Researcher: The target is a heavy-metal-associated domain-containing protein from a Saprospiraceae bacterium, possibly just one domain of it.

Target sequence: MNMEIKVENIKCNGCAHSIKTGLMKIDGIKEVDVDIEHGSIRIDCMENLDRDIITSKLHSMGYPEPGKGSGLTTATSFVSCMIGRVTS

Starting design, a 91-residue minibinder: GFMDELERRKKKIEKEGFDEKEFMRLLDKNPKAKKLAKELMRIIIKYYKSDKFYKLLDKQMMKILKEVKGHDKLANYFAAIYFAARILANQ

Predicted structure:
């Protein structure tokens, strides 16, 4: 099945790499495509994968759904993005 | 104590926001803090999945808080990075 999730804080390819790497660790995810310009993530996954598992992981990485962020989630995306730059 | 100060500063950033451009401007005005920030990021990137991480992180943060004593905005930004790193390490 395919999902699209809108998030805050995607700014660069480092962010995109961190998101892809983090989400691919979840069982049942087949492919992740990050649209930096629109702040959206397309996910190809198994039929019964719970959306909340994905959004909770994204939030913990600093990529909350719109309106659910804080200064701490922004700081978390800053650190996550720096890690992603090194591993991209 | 060290943790009490960091938690107080975390709450402030949660409310006021984390402005990366402002953080970078403040670091440019404080070269010693900028050097310590670069070392902090190196520690996070290299060790955040290591069992040595929390000890290395705390040691570096103690150096940082000493250097930025009296610079509340810088200290708040570093506290935010500290807790962000702990969140990412715990995943």
């Amino acid at each position: 099945m395919n999902m699209e999730i809108k998030v805050e804080n995607i700014k660069c390819n480092g962010c995109a790499h961190s998101i892809k790497t983090g989400l691919m660790k979840i069982d049942g995810i087949k492919e992740v495509d990050v649209d930096i310009e629109h702040g959206s993530i397309r996910i190809d996954c198994m039929e019964n994968l719970d959306r909340d598992i994905i959004t909770s992981k994204l939030h913990s990485m600093g990529y909350p759904e719109p309106g659910k962020g804080s200064g701490l989630t922004t700081a978390t995306s800053f650190v996550s993005c720096m890690i992603g730059r090194v591993t991209s | 104590g060290f943790m009490d100060e960091l938690e107080r500063r975390k709450k402030k950033i949660e409310k006021e926001g984390f402005d990366e451009k402002e953080f970078m401007r403040l670091l440019d005005k404080n070269p010693k803090a900028k050097k310590l920030a670069k070392e902090l990021m190196r520690i996070i990137i290299k060790y955040y999945k290591s069992d040595k991480f929390y000890k290395l992180l705390d040691k570096q943060m103690m150096k940082i808080l000493k250097e930025v004593k009296g610079h509340d905005k810088l200290a708040n930004y570093f506290a935010a990075i500290y807790f962000a790193a702990r969140i990412l390490a715990n995943q």

Where does the binder sit?

Modeller: On a mostly helical, largely hydrophobic surface running from target Ser70 to Val86, with Lys57 and Ser60 at a polar edge. The binder's first helix meets target Gly71 and Leu72, its second meets Phe78, and its third covers Val79, Met82, Ile83 and Val86. Its fifth lies along the stretch from Leu72 to Ser80. All structures and binding effects here are computed rather than measured, so they may be mistaken.

Researcher: What happens if the binder changes glutamate 5 to tyrosine, glutamate 14 to asparagine and tyrosine 48 to leucine?

Modeller: Predicted binding is about the same, so the starting design stays. Binder Asn14 hydrogen-bonds to target Ser70 and the backbone of Gly71 and Leu72, where Glu14 had a backbone bond to Gly71 and rested against Leu72. Binder Leu48 only grazes target Ile83, which the tyrosine lay against, and position 5 makes no lasting contact. Gains and losses may cancel.

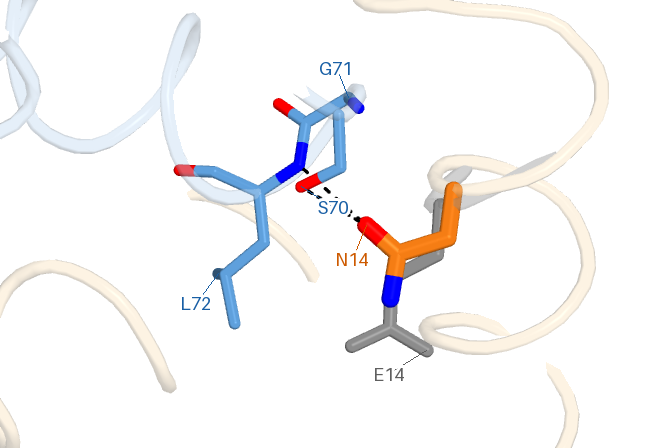
Glutamate 14 to asparagine, with the old side chain gray, the new one orange, and target Ser70, Gly71 and Leu72 blue. Here and below, any dashes link polar atoms that lie close in one sampled model; only those that persist from model to model count as bonds in the text.

Researcher: And glutamine 91 to alanine, at the binder's tail?

Modeller: That swap is predicted to be neutral and is not kept. The glutamine hydrogen-bonds to target Ser60, including its backbone, while alanine merely brushes target Lys57. Exposed hydrogen bonds may add little because water competes for them.

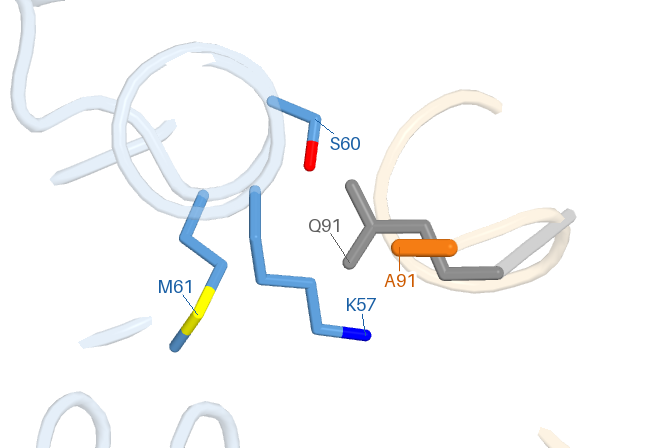
Glutamine 91 to alanine, beside target Lys57, Ser60 and Met61.

Researcher: How about phenylalanine 18 to tryptophan, isoleucine 44 to leucine and alanine 80 to isoleucine?

Modeller: Predicted affinity falls. In the binder's loop, Trp18 keeps target Thr74, Ala75 and Phe78 but loses Gly71, and Leu44 loosens its hold on target Ile83. The larger Ile80 presses against target Gly71, Leu72 and Ala75, while binder Glu14 loses its backbone bond to Gly71. Crowding there is a plausible cause.

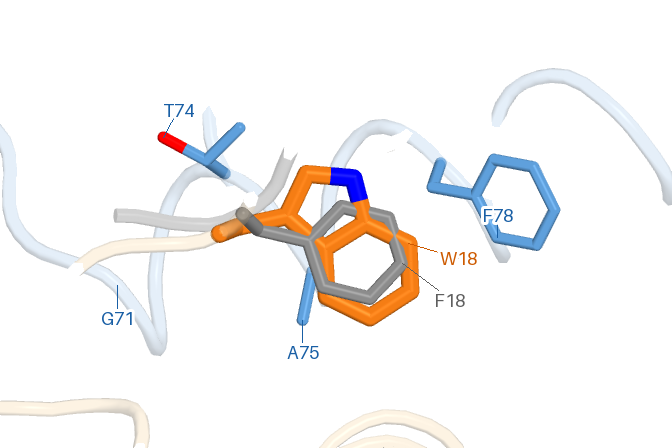
Phenylalanine 18 to tryptophan, with target Gly71, Thr74, Ala75 and Phe78.

Researcher: What of glutamate 14 to threonine, isoleucine 45 to methionine and isoleucine 87 to lysine?

Modeller: Together they are predicted to weaken binding. Thr14 keeps the backbone bond to target Gly71, but binder positions 14 and 87 both give up target Leu72. Met45 trades target Ile83 for Met82 while retaining Val86. Uncovering the hydrophobic Leu72 may contribute, though no swap is isolated.

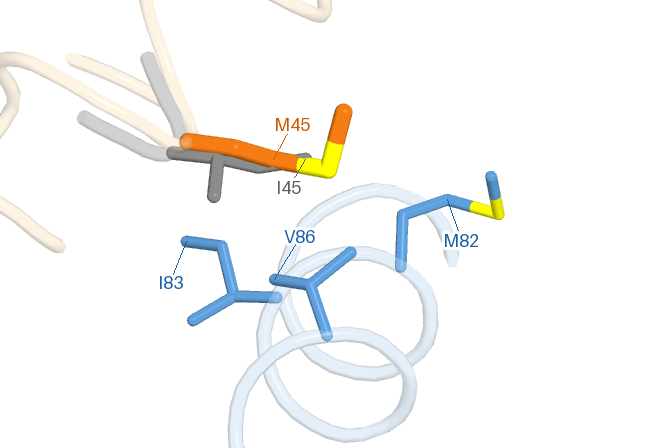
Isoleucine 45 to methionine, near target Met82, Ile83 and Val86.

Researcher: Does glutamate 20 to lysine, in the second helix, matter?

Modeller: Predicted affinity is essentially unchanged, and the glutamate stays. Both side chains lie against target Phe78, which suggests that the contact uses their carbon stems and tolerates either charge at the tip.

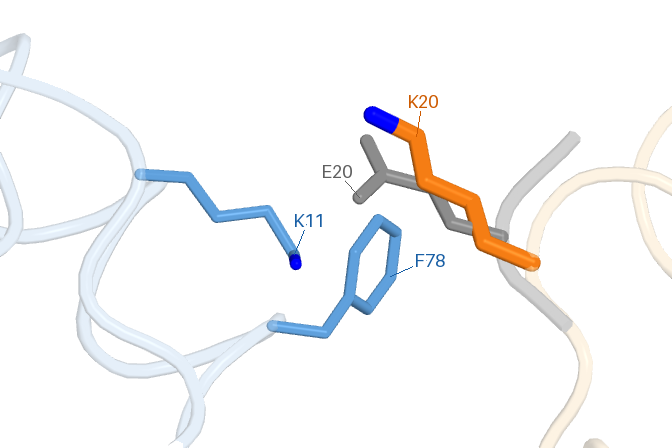
Glutamate 20 to lysine, with target Lys11 and Phe78.

Researcher: And tyrosine 48 to lysine, in the loop after the third helix?

Modeller: This mutant is predicted to be neutral too, and is set aside. Lysine leans on target Ile83 as tyrosine does, so the aromatic ring appears dispensable.

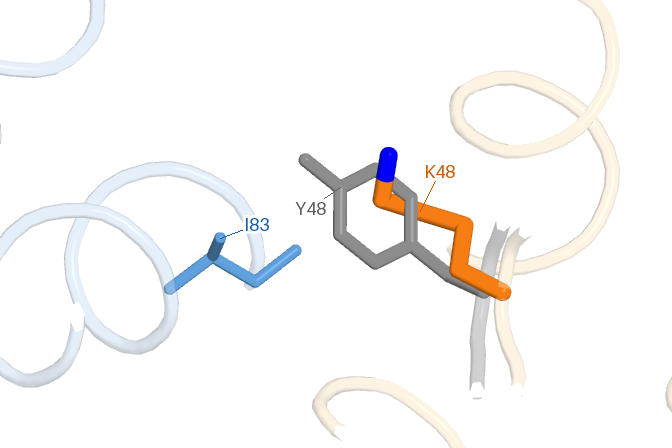
Tyrosine 48 to lysine, beside target Ile83.

Researcher: What does tyrosine 48 to leucine do alone?

Modeller: It is predicted to strengthen binding, and this mutant becomes the best design so far. The contacts don't explain why: leucine hardly reaches target Ile83, binder Ala84 loses target Val79, and binder Leu88 loses target Ser80. The swaps at positions 5 and 14 apparently offset this benefit in the first mutant.

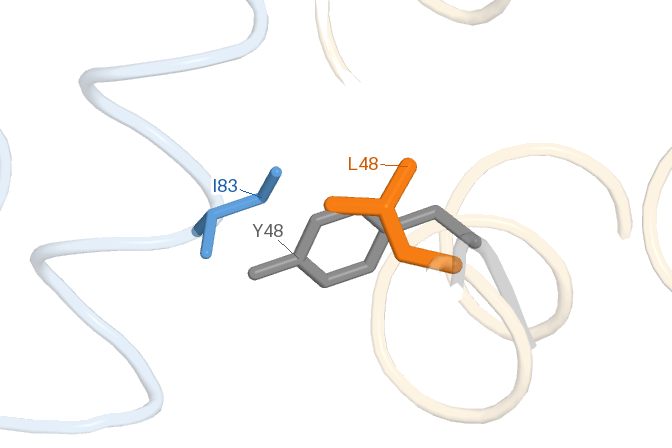
Tyrosine 48 to leucine, beside target Ile83.

Researcher: With Leu48 carried forward, what about glutamate 20 to glutamine, methionine 41 to glutamine and isoleucine 44 to methionine?

Modeller: Predicted binding is weaker. Gln20 still meets target Phe78 and Gln41 still meets Met82, while binder Met44 shifts from target Ile83 to Val79 and Met82. Putting a polar amide at position 41, against a hydrophobic patch, may be costly, but the other swaps could share the blame.

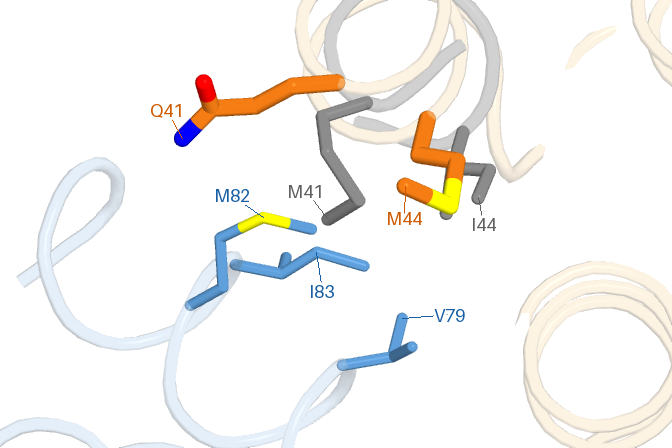
Isoleucine 44 to methionine and methionine 41 to glutamine, with target Val79, Met82 and Ile83.

Researcher: How does glycine 17 to serine fare?

Modeller: It is predicted to diminish binding. Either residue only skims target Gly71, and binder Glu16 even gains a backbone bond to it, so the contacts offer no explanation. Perhaps this loop needs a backbone shape that glycine adopts more easily.

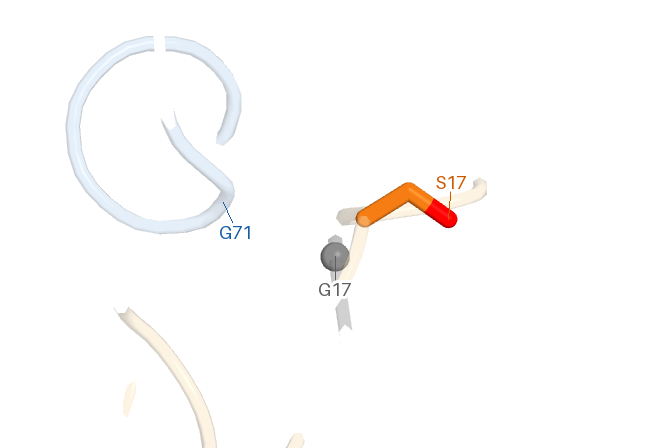
Glycine 17 to serine, near target Gly71.

Researcher: And glutamate 14 to asparagine, isoleucine 81 to phenylalanine and asparagine 90 to lysine?

Modeller: The combination is predicted to be deleterious. Asn14 hydrogen-bonds to target Ser70 and the Leu72 backbone, Phe81 reaches target Val79 as well as Phe78, and position 90 stays out of steady contact. However, binder Met24 loses target Phe78, and binder Ile45 loses target Ile83. The new ring may displace its neighbours.

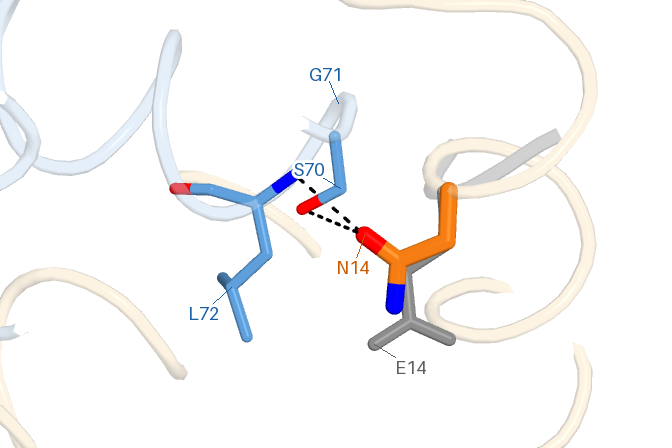
Glutamate 14 to asparagine, with target Ser70, Gly71 and Leu72.

Researcher: What follows from isoleucine 13 to leucine, phenylalanine 18 to leucine and alanine 84 to glutamine?

Modeller: Predicted affinity falls sharply. The mutant cannot be placed reliably on the target, so its contacts are unknown. Beforehand, Ile13 meets target Gly71, Phe18 spans Gly71, Thr74, Ala75 and Phe78, and Ala84 nestles against Ala75 and Thr76. Losing the broad ring or overfilling the alanine's space could each disrupt the fit.

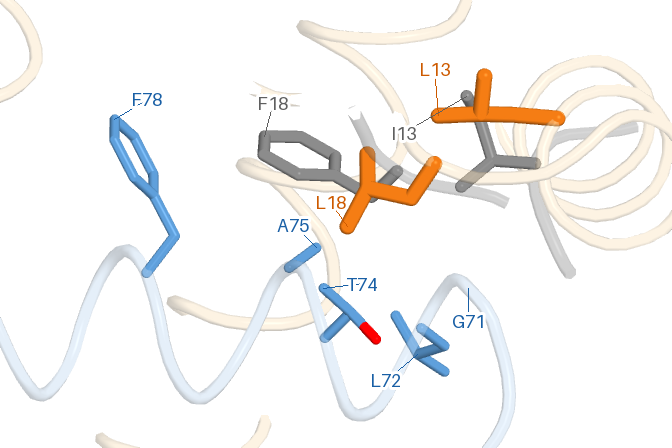
Phenylalanine 18 to leucine and isoleucine 13 to leucine, laid onto the earlier design's pose, with target Gly71, Leu72, Thr74, Ala75 and Phe78.

Researcher: What about lysine 10 to isoleucine, phenylalanine 83 to aspartate and alanine 84 to leucine?

Modeller: Predicted binding is far weaker, again with no trustworthy arrangement of the complex. Binder Lys10 and Phe83 had only glancing contact with target Leu72, though aspartate could destabilize the fifth helix. Both this mutant and the previous one enlarge Ala84, which suggests, without proving, that it needs to stay small.

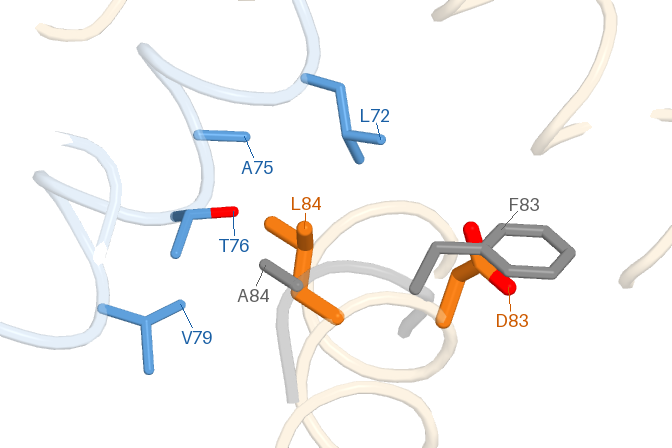
Alanine 84 to leucine and phenylalanine 83 to aspartate, with target Leu72, Ala75, Thr76 and Val79.

Researcher: And phenylalanine 23 to valine, in the second helix?

Modeller: That is predicted to weaken binding. The phenylalanine sits against target Phe78, whereas valine makes no lasting contact, and binder Ile81 loses Phe78 too. The large ring probably helps hold a hydrophobic cluster around that target residue.

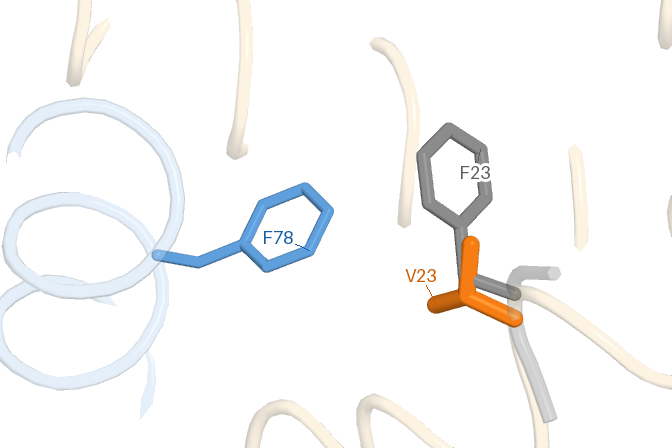
Phenylalanine 23 to valine, beside target Phe78.

Researcher: How does glutamate 20 to leucine compare?

Modeller: Predicted affinity falls here as well. Leucine keeps the contact with target Phe78, but binder Ile81 loses its own. Since lysine was tolerated in the starting design, position 20 may prefer a flexible stem with a charged tip to a branched hydrophobic group.

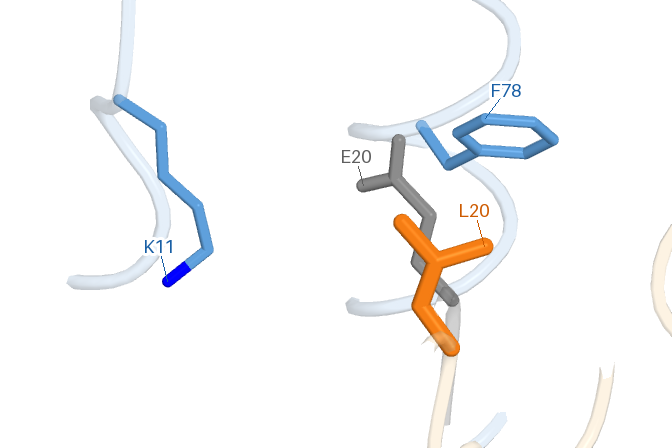
Glutamate 20 to leucine, with target Lys11 and Phe78.

Researcher: What does arginine 86 to tyrosine do, in the fifth helix?

Modeller: The swap is predicted to be deleterious. Neither residue touches the target steadily, so the contacts leave this unexplained.

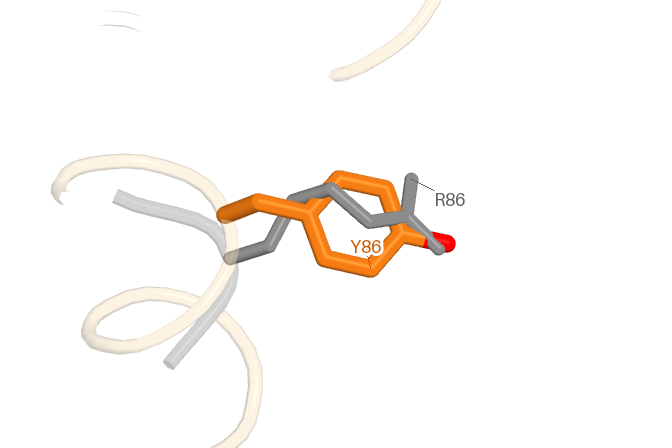
Arginine 86 to tyrosine, with no target residue close enough to be drawn.

Researcher: And glutamate 14 to isoleucine, isoleucine 87 to tyrosine and glutamine 91 to tyrosine?

Modeller: They are predicted to diminish binding greatly. Positions 14 and 87 still meet target Leu72, but Tyr87 loses the contact Ile87 has with target Ser60 in the best design so far. Gln91 there hydrogen-bonds to target Lys57 and Ser60; Tyr91 lies against both, with only a backbone bond to Lys57. Two bulky rings may suit this polar edge poorly.

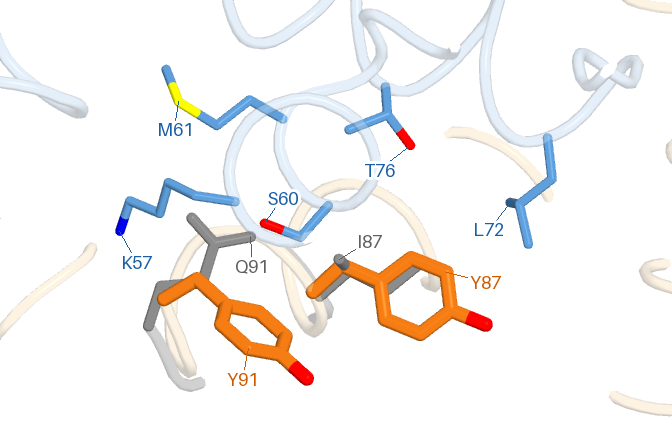
Glutamine 91 to tyrosine and isoleucine 87 to tyrosine, with target Lys57, Ser60, Met61, Leu72 and Thr76.

Researcher: What about glutamate 5 to lysine, histidine 71 to asparagine and isoleucine 87 to threonine?

Modeller: This set is predicted to boost binding, and all three join Leu48 in the best design so far. Thr87 keeps target Ser60 and releases Leu72, against which binder Lys10 now settles. A small polar side chain may suit the serine's surroundings. Binder positions 5 and 71 have no steady contact before or after, but could contribute indirectly.

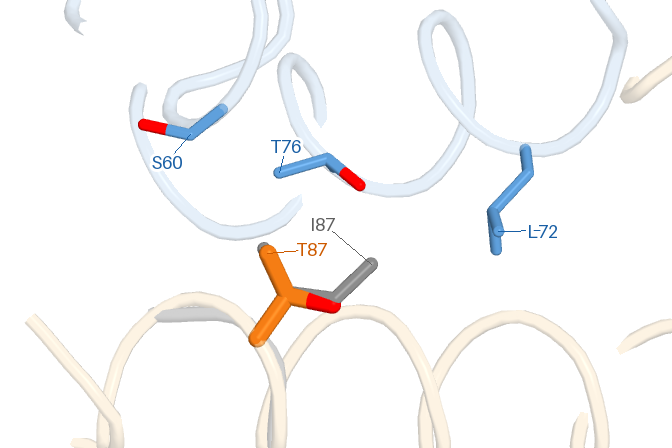
Isoleucine 87 to threonine, with target Ser60, Leu72 and Thr76.

Researcher: From there, what about isoleucine 45 to valine, alanine 80 to lysine and leucine 88 to isoleucine?

Modeller: Predicted binding is much weaker. Val45 retains target Ile83 and Val86, and Ile88 adds target Ser80 to Thr76 and Val79. Binder Lys80 now lies against target Leu72, while the first helix loses its hold: Lys10 leaves Leu72, and Ile13 and Glu14 leave Gly71. The long lysine may push that helix aside, echoing the earlier mutant with isoleucine at 80.

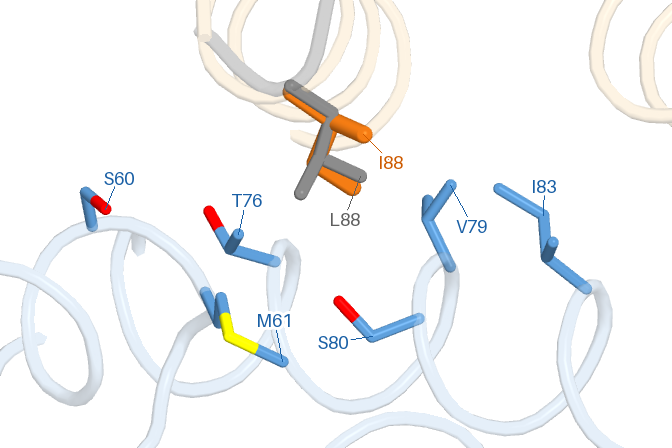
Leucine 88 to isoleucine, with target residues including Thr76, Val79 and Ser80.

Researcher: Which design is best overall?

Modeller: The one combining glutamate 5 to lysine, tyrosine 48 to leucine, histidine 71 to asparagine and isoleucine 87 to threonine. Its predicted binding is far stronger than the starting design's, and its interface is modelled with confidence.

Final sequence: GFMDKLERRKKKIEKEGFDEKEFMRLLDKNPKAKKLAKELMRIIIKYLKSDKFYKLLDKQMMKILKEVKGNDKLANYFAAIYFAARTLANQ

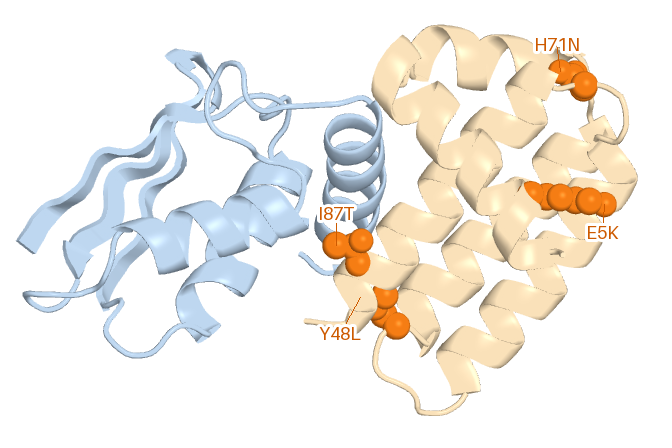
The whole final complex, with the target pale blue, the binder pale orange and side chains that differ from the start as orange spheres.

Researcher: So what does this target want from a binder?

Modeller: The predictions favor a hydrophobic cradle for target Phe78, built from binder Phe18, Phe23, Met24 and Ile81, with the clearest evidence for the ring at 23. A flexible, charged residue suits position 20 beside it. Binder Met41, Ile44, Ile45 and Leu88 supply hydrophobic cover for target Val79, Met82, Ile83 and Val86, while Lys10, Ile13 and the Glu14 backbone hold target Gly71 and Leu72. At the polar edge, binder Thr87 and Gln91 meet target Ser60, although alanine was tolerated at 91 in the starting design. In the binder's loops, the predictions favor glycine at 17 and leucine at 48.

They disfavor valine at 23, leucine at 20 and tyrosine at 86. They also argue against enlarging binder Ala80 or Ala84, or putting rings at 87 and 91, though that evidence comes only from combined swaps. Added contacts alone are a poor guide to predicted affinity, especially when they displace existing ones around target Gly71 and Phe78.